User: What surface of FAM33A does this minibinder cover?
Target: MEAEVDKLELMFQKADSDLDYIQYRLEYEIKTNHPDSAGEKNPVTLLKELSAIKSRYQTLCDHYKRVATEQKEIKTRISTTLNKTMTRIQELQKLTDVELLPPTEEEKTATEQLKSHREHL
Starting binder: DDDDDDDDEIIKSMISVLLQLIKQLEVLFKNNGDFDVDDVIEILELLVEAVFQIYEFVVSSDLSSSTKLKFKRKIKKAAKFVKKIYEKVRQ

Backbone model:
């Protein structure tokens, strides 16, 4: 359960390191011989480029966190829908007194796994 | 294990439960024609909702394309079973 949070934190740590490296490399390339160099750029333009890179990266990280949160919400929603369906079938079975097939061991395990996951959320 | 946030295991469980519920509804429908049609339609609508929800989860997951295709095929088969029951109920 906590493994997803650990992955996000590791991604942030790597992202911070990569962003720092990109900032350093961009500064170095502009101050020295750069293949696309238009000569020396003023400090305001460089700061804007670095700020834009940081902003895009933060947006990507925020998007990933939102997607991960949405996936957990989707898992909960699916478990709820399946359980609601199961309850309605059980109610109909009681009304009709029809014998349902017994679940296989695989089916029992899947049901228990979904119930356990739902409780984590 | 709790270190597995891969969606492979949970999707397998979701599909297994989905197929189990479809099978149970099919048994009910085949063995008793006196049930309220609206109750069966409600259950079918819940099953359709589950099919769409599981499909969207598979699409949004970090699984490989080949694994997603395998699950999509299973989900499509489940949707065909649900549709078949629905058509019989509506007739």

Model: It covers the target helix running through I78, L82, T85 and I89, the loop around L100, and the following helix with A110 and L114. The binder's first two helices supply mostly hydrophobic contacts, along with salt bridges to target K75, R88 and E107. Every structure and outcome here is computed, and none is measured.

User: Does D7W/D39Y reduce the binder's affinity for the target?

Model: Yes, predicted affinity falls. Binder D7 and D39 give up salt bridges to target K75 and R88. W7 instead rests on target Q71, while Y39 hydrogen-bonds to target E91 and touches L92 and L95. These contacts apparently fail to repay the lost charge pairs. The starting binder remains the parent, the best design so far.

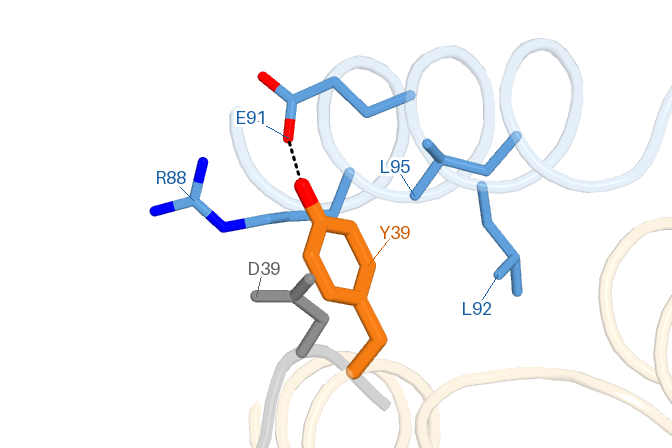
D39Y near target R88, E91, L92 and L95, with the old side chain gray, the new one orange and target residues blue. Throughout, dashed lines are the polar contacts of just the one model drawn; the discussion ignores those that don't recur across predictions.

User: True or false: V17M/Q24F/A50F strengthens binding.

Model: False; predicted binding gets much weaker, and no reliable complex emerges. In the parent, V17 sits among target L82, A110 and L114, Q24 meets target I89 and L100, and A50 grazes target T81 and L82. Enlarging all three together may crowd the interface.

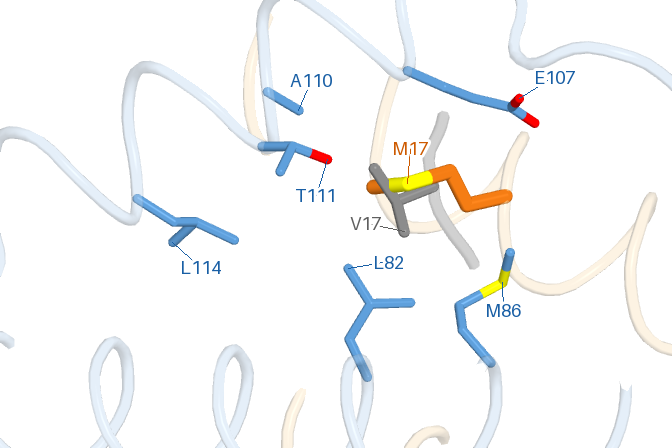
V17M among target L82, A110 and L114.

User: Does S13I/V17L/L21I weaken the interaction?

Model: Yes, the modelled interaction weakens greatly, leaving the binder's placement uncertain. Isoleucine cannot keep binder S13's hydrogen bond to target Q113. The other swaps reshape two side chains that meet target L82, so shape may matter as well as hydrophobicity.

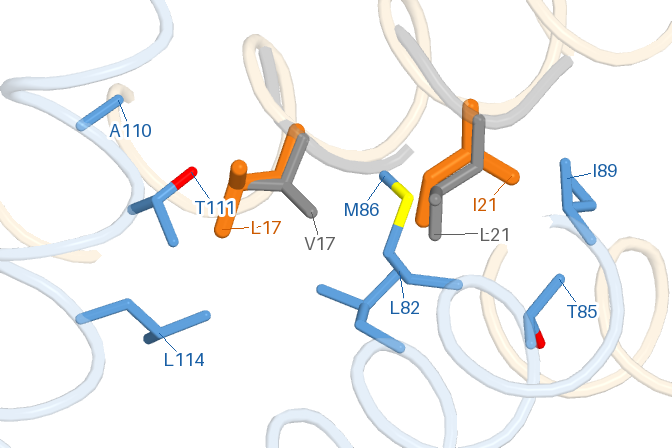
V17L and L21I beside target L82, T85, I89 and L114.

User: Does D3S/L18V/L28F reduce affinity?

Model: Yes, it reduces computed affinity, with no dependable pose. Binder D3 has no lasting partner and L18 only brushes target L82, but L28 nestles among target L92, Q93, V98 and L100. A rigid ring may fit poorly there, though that swap is not isolated.

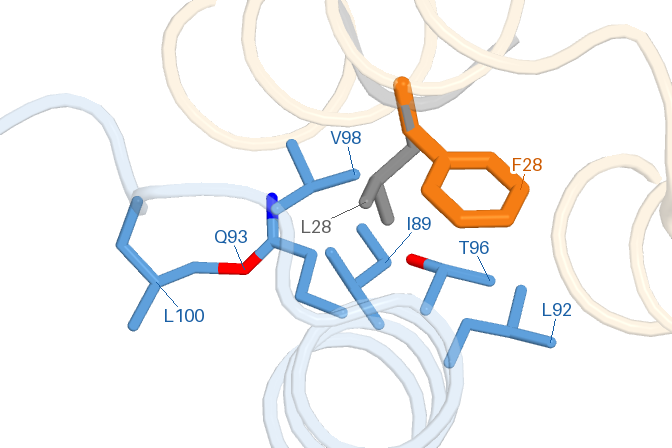
L28F beside target L92, Q93, V98 and L100.

User: True or false: D3V/L47Y strengthens binding.

Model: False; binding is predicted to be far weaker, and the geometry is unresolved. Binder L47 lies against target T85, whereas D3 makes no stable contact. The likelier cause is tyrosine, whose ring and hydroxyl need more room and a polar partner.

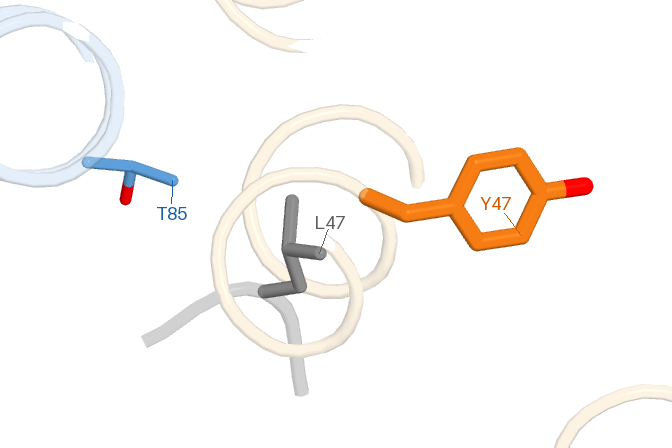
L47Y near target T85, with the variant laid onto the parent's pose.

User: Does L47Y/Q53I/S61L weaken the interaction?

Model: Yes, severely in the prediction, which cannot place the binder reliably. L47Y recurs, adding to the suspicion against it. Isoleucine also cannot reproduce binder Q53's hydrogen bond to target T81, while binder S61 only skims target Q71.

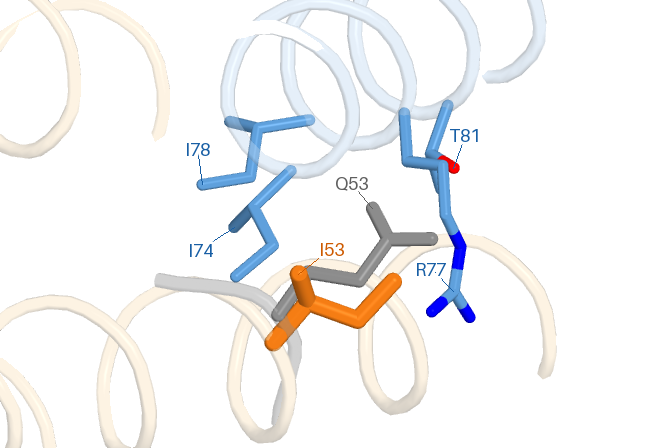
Q53I near target R77, I78 and T81.

User: Does K23F/I54K reduce affinity?

Model: Yes, expected affinity drops sharply, without a trustworthy complex. Phenylalanine cannot keep binder K23's salt bridge to target E107, and I54K puts a charge where the parent touches hydrophobic target I78. Either could be costly.

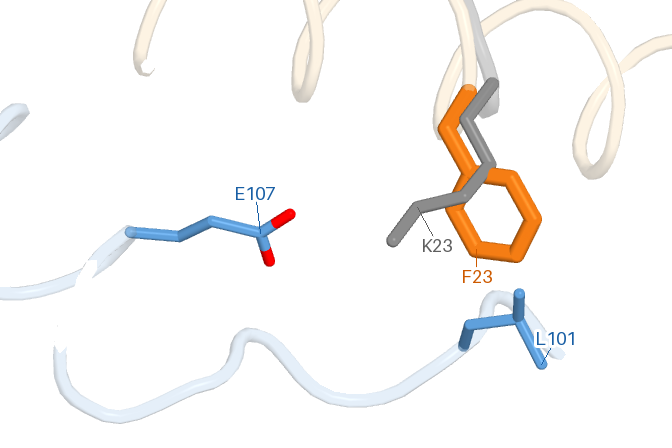
K23F near target L101 and E107, with the variant laid onto the parent's pose.

User: True or false: D5A/E9A/Q20R strengthens binding.

Model: False; predicted binding is essentially unchanged. Binder Q20 already touches target E107; in a shifted pose, R20 adds a salt bridge to it and reaches target P103. Binder positions 5 and 9 make little or no contact. The contacts do not explain why nothing is gained, and the parent stays.

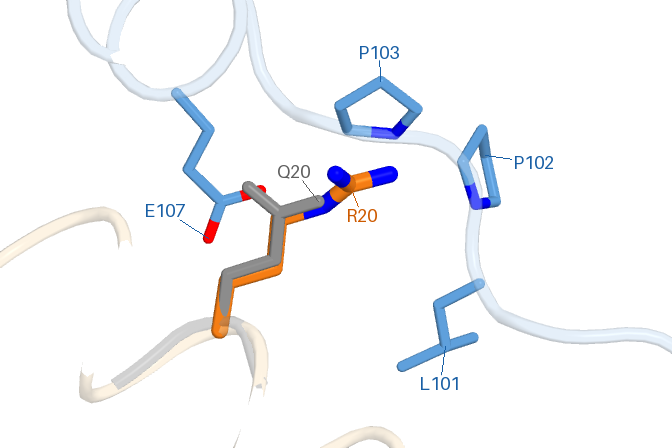
Q20R near target P103 and E107, with the parent laid onto the new pose.

User: Does D2E/E9L/E42D weaken the interaction?

Model: No, the computed interaction is essentially unaffected. Binder D42 keeps the salt bridge to target R88 but loses glutamate's packing. Binder L9 now leans on target Q113, while binder S13 loses its hydrogen bond there, and position 2 stays unengaged. Small gains and losses may cancel.

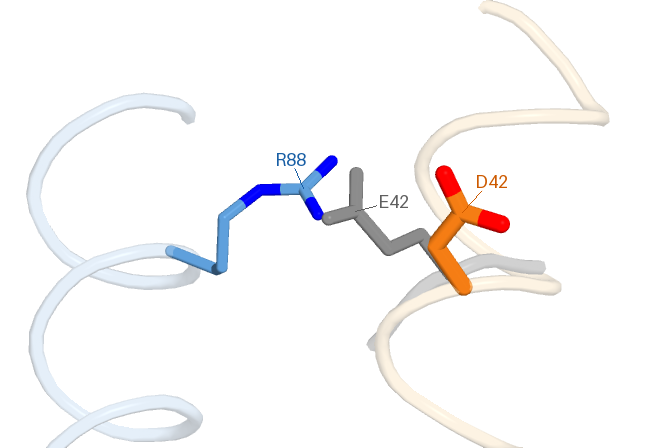
E42D beside target R88.

User: Does L18Y/L21F/L46D reduce affinity?

Model: Yes, predicted affinity falls steeply, and no convincing pose remains. Binder L21 normally fits against target L82, T85, M86 and I89, with binder L18 nearby, so two rings may overfill that area. Aspartate also removes the hydrophobic surface that binder L46 lays on target K84 and T85.

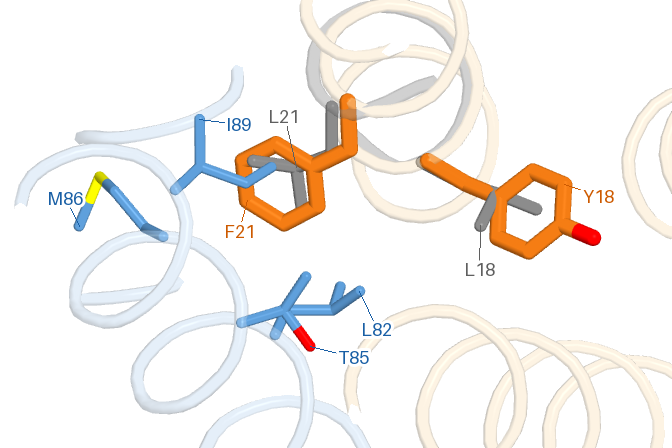
L21F and L18Y near target L82, T85, M86 and I89.

User: True or false: L18M/V27P/E49Q strengthens binding.

Model: False; modelled binding gets far weaker, and the arrangement is uncertain. Binder V27 touches target L100 and L101 from within a helix, which proline probably distorts because it lacks a backbone NH. Changing binder L18 and E49, near target L82 and T81, may also contribute.

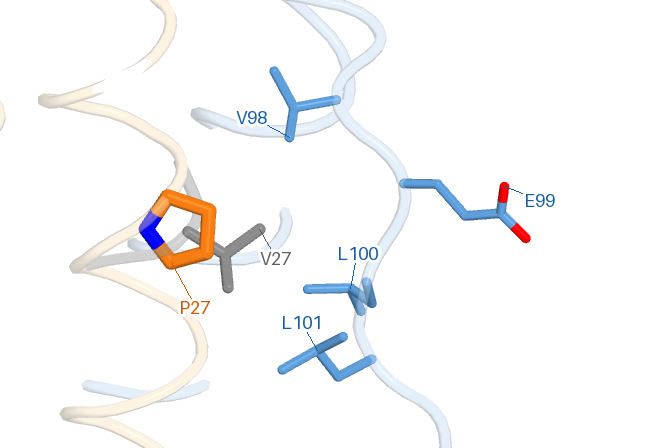
V27P beside target V98, L100 and L101.

User: Does D5K/D62A weaken the interaction?

Model: No, the predicted interaction stays about the same. Both swaps lie in binder loops: position 5 has no consistent partner, and position 62 loses only a glancing contact with target Y64. The starting binder is still the parent.

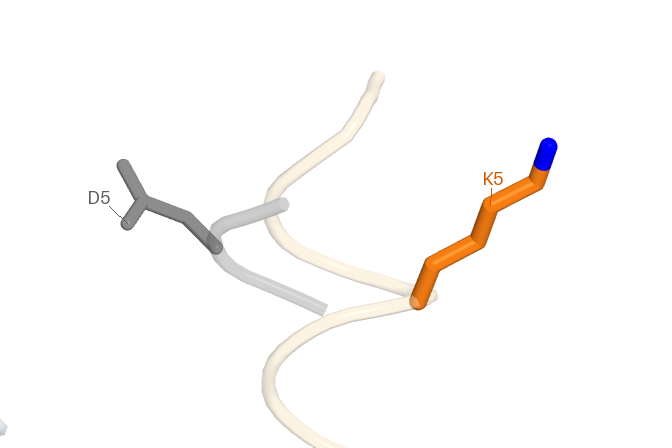
D5K, with the parent laid onto the new pose and no target residue close enough to draw.

User: Does M14Y/F35L/F57Y reduce affinity?

Model: No, it raises predicted affinity, and this design becomes the parent. Binder Y14 keeps methionine's contacts with target I78 and L114 but leaves K75. Binder position 35 moves from target T96 to L92, and Y57 keeps target I74, K75 and I78 but leaves Q71. Elsewhere, binder D39 replaces L28 against target L92, binder I10 leaves target L114, and binder D7 loses its salt bridge. Better hydrophobic fit is plausible, but these mixed changes do not clearly explain the gain.

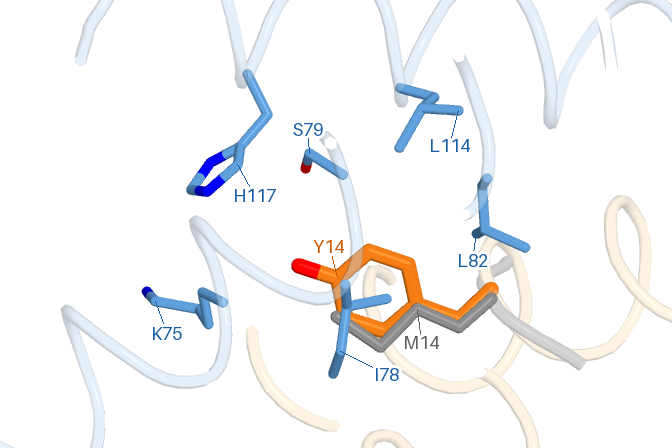
M14Y among target K75, I78, L82 and L114.

User: True or false: K23Y/E42D/L46P strengthens binding.

Model: False; computed binding is much weaker, with no credible pose. Proline probably disrupts the helix where binder L46 meets target K84 and T85, and tyrosine forfeits binder K23's charge pairing with target E107. E42D, tolerated in an earlier design, is less suspect.

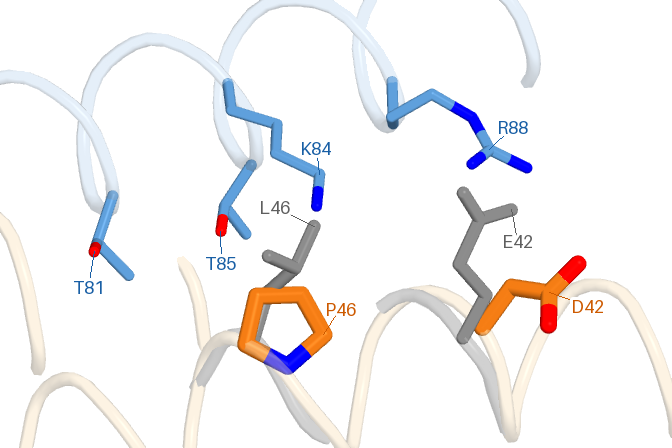
L46P and E42D near target K84, T85 and R88.

User: Does S16I/L28I weaken the interaction?

Model: No, the modelled interaction tightens, and both swaps join the parent. Binder S16 hardly reaches target E106, E107 and A110, whereas I16 packs against them. Binder I28 keeps target Q93, V98 and L100 and adds L92 and T96. The pose shifts, and binder Y57 regains target Q71. Fuller packing at either site could account for the gain.

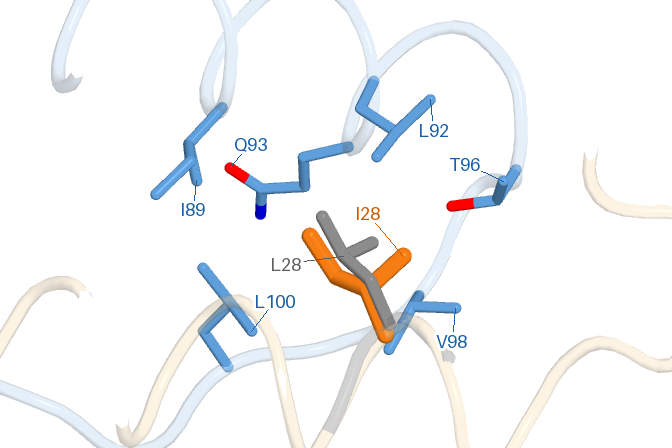
L28I near target L92, T96 and L100, with the previous parent laid onto the new pose.

User: Does V17Y/Q20K/Y57E reduce affinity?

Model: No, it leaves expected affinity about as is, so the parent stays. In a shifted pose, binder Y17 keeps target L82 and trades A110 for T111 and L114, so bulk at position 17 cannot alone explain the earlier losses. Binder K20 adds a hydrogen bond to target T111. Binder E57 and D7 form salt bridges to target K75, but position 57 loses target Q71 and I74, perhaps offsetting the gains.

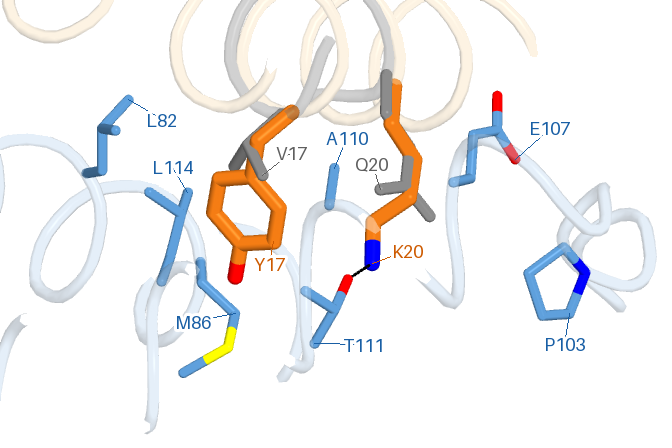
V17Y and Q20K near target L82, E107, T111 and L114.

User: True or false: E9R/S60D strengthens binding.

Model: False; predicted binding hardly changes, and neither swap is kept. Binder positions 9 and 60 only graze target Q113 and Q71, before and after. Binder I28 and Y57 lose contact with target T96 and Q71, apparently at little cost.

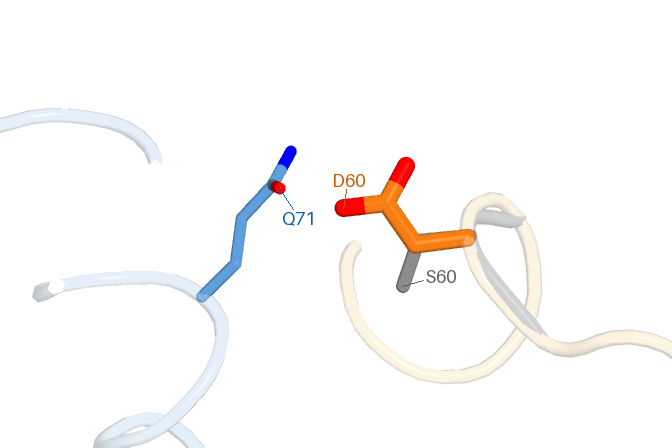
S60D near target Q71, with the parent laid onto the new pose.

User: Does Q20R/Q24E/Q53E weaken the interaction?

Model: No, the computed interaction tightens, and these swaps are kept. Where binder Q20 simply touches target E107, R20 adds a salt bridge, packing on target P103 and a hydrogen bond to target L101's backbone. Binder E24 adds target I89 to its L100 contact, and E53 retains glutamine's contacts with target R77, I78 and T81. Binder I28 loses target T96 and L100. The earlier design containing Q20R shows no gain, so arginine alone cannot take the credit.

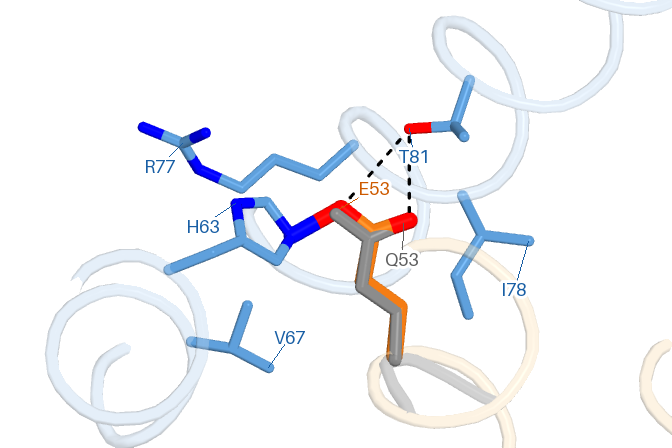
Q53E near target R77, I78 and T81, with the previous parent laid onto the new pose.

User: Which design is best overall?

Model: The one carrying M14Y/S16I/Q20R/Q24E/L28I/F35L/Q53E/F57Y: DDDDDDDDEIIKSYIIVLLRLIKELEVIFKNNGDLDVDDVIEILELLVEAVFEIYEYVVSSDLSSSTKLKFKRKIKKAAKFVKKIYEKVRQ

It is predicted to bind far better than the start, with a confidently modelled interface. Its third helix also meets the target's N-terminal helix: binder Y86 rests on target F12, and binder K72, K76 and K83 pair with target E29, E27 and D20. No swap tests those contacts.

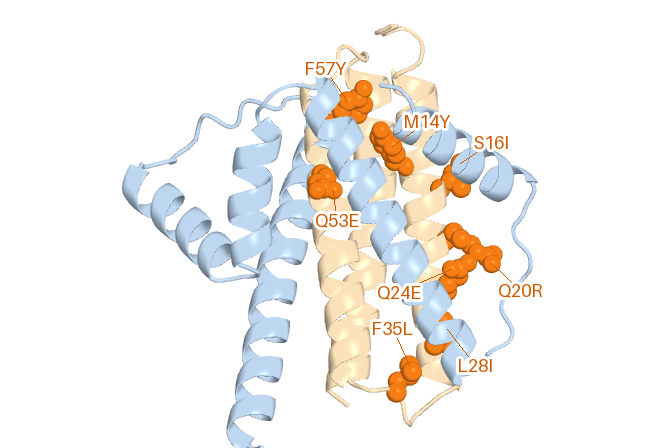
The final complex, with the target pale blue, the binder pale orange and side chains that differ from the start as orange spheres.

User: What does this target want from a binder?

Model: The predictions favor a hydrophobic face on intact helices. Binder L21, L46 and L47 cover target T85, while binder I54 and the aromatic Y14 and Y57 cover target I78. Medium aliphatic side chains suit binder positions 28 and 35 near target L92, and position 16 near target A110.

Around that face, they favor matched polar groups: binder R20 at target E107, an acid at binder position 42 for target R88, and a hydrogen-bonding side chain at binder position 53 for target T81.

They disfavor proline in the contacting helices, charges at binder positions 46 and 54, and aromatic rings at positions 21, 28 and 47. Because the swaps come in groups, each of these preferences is an inference.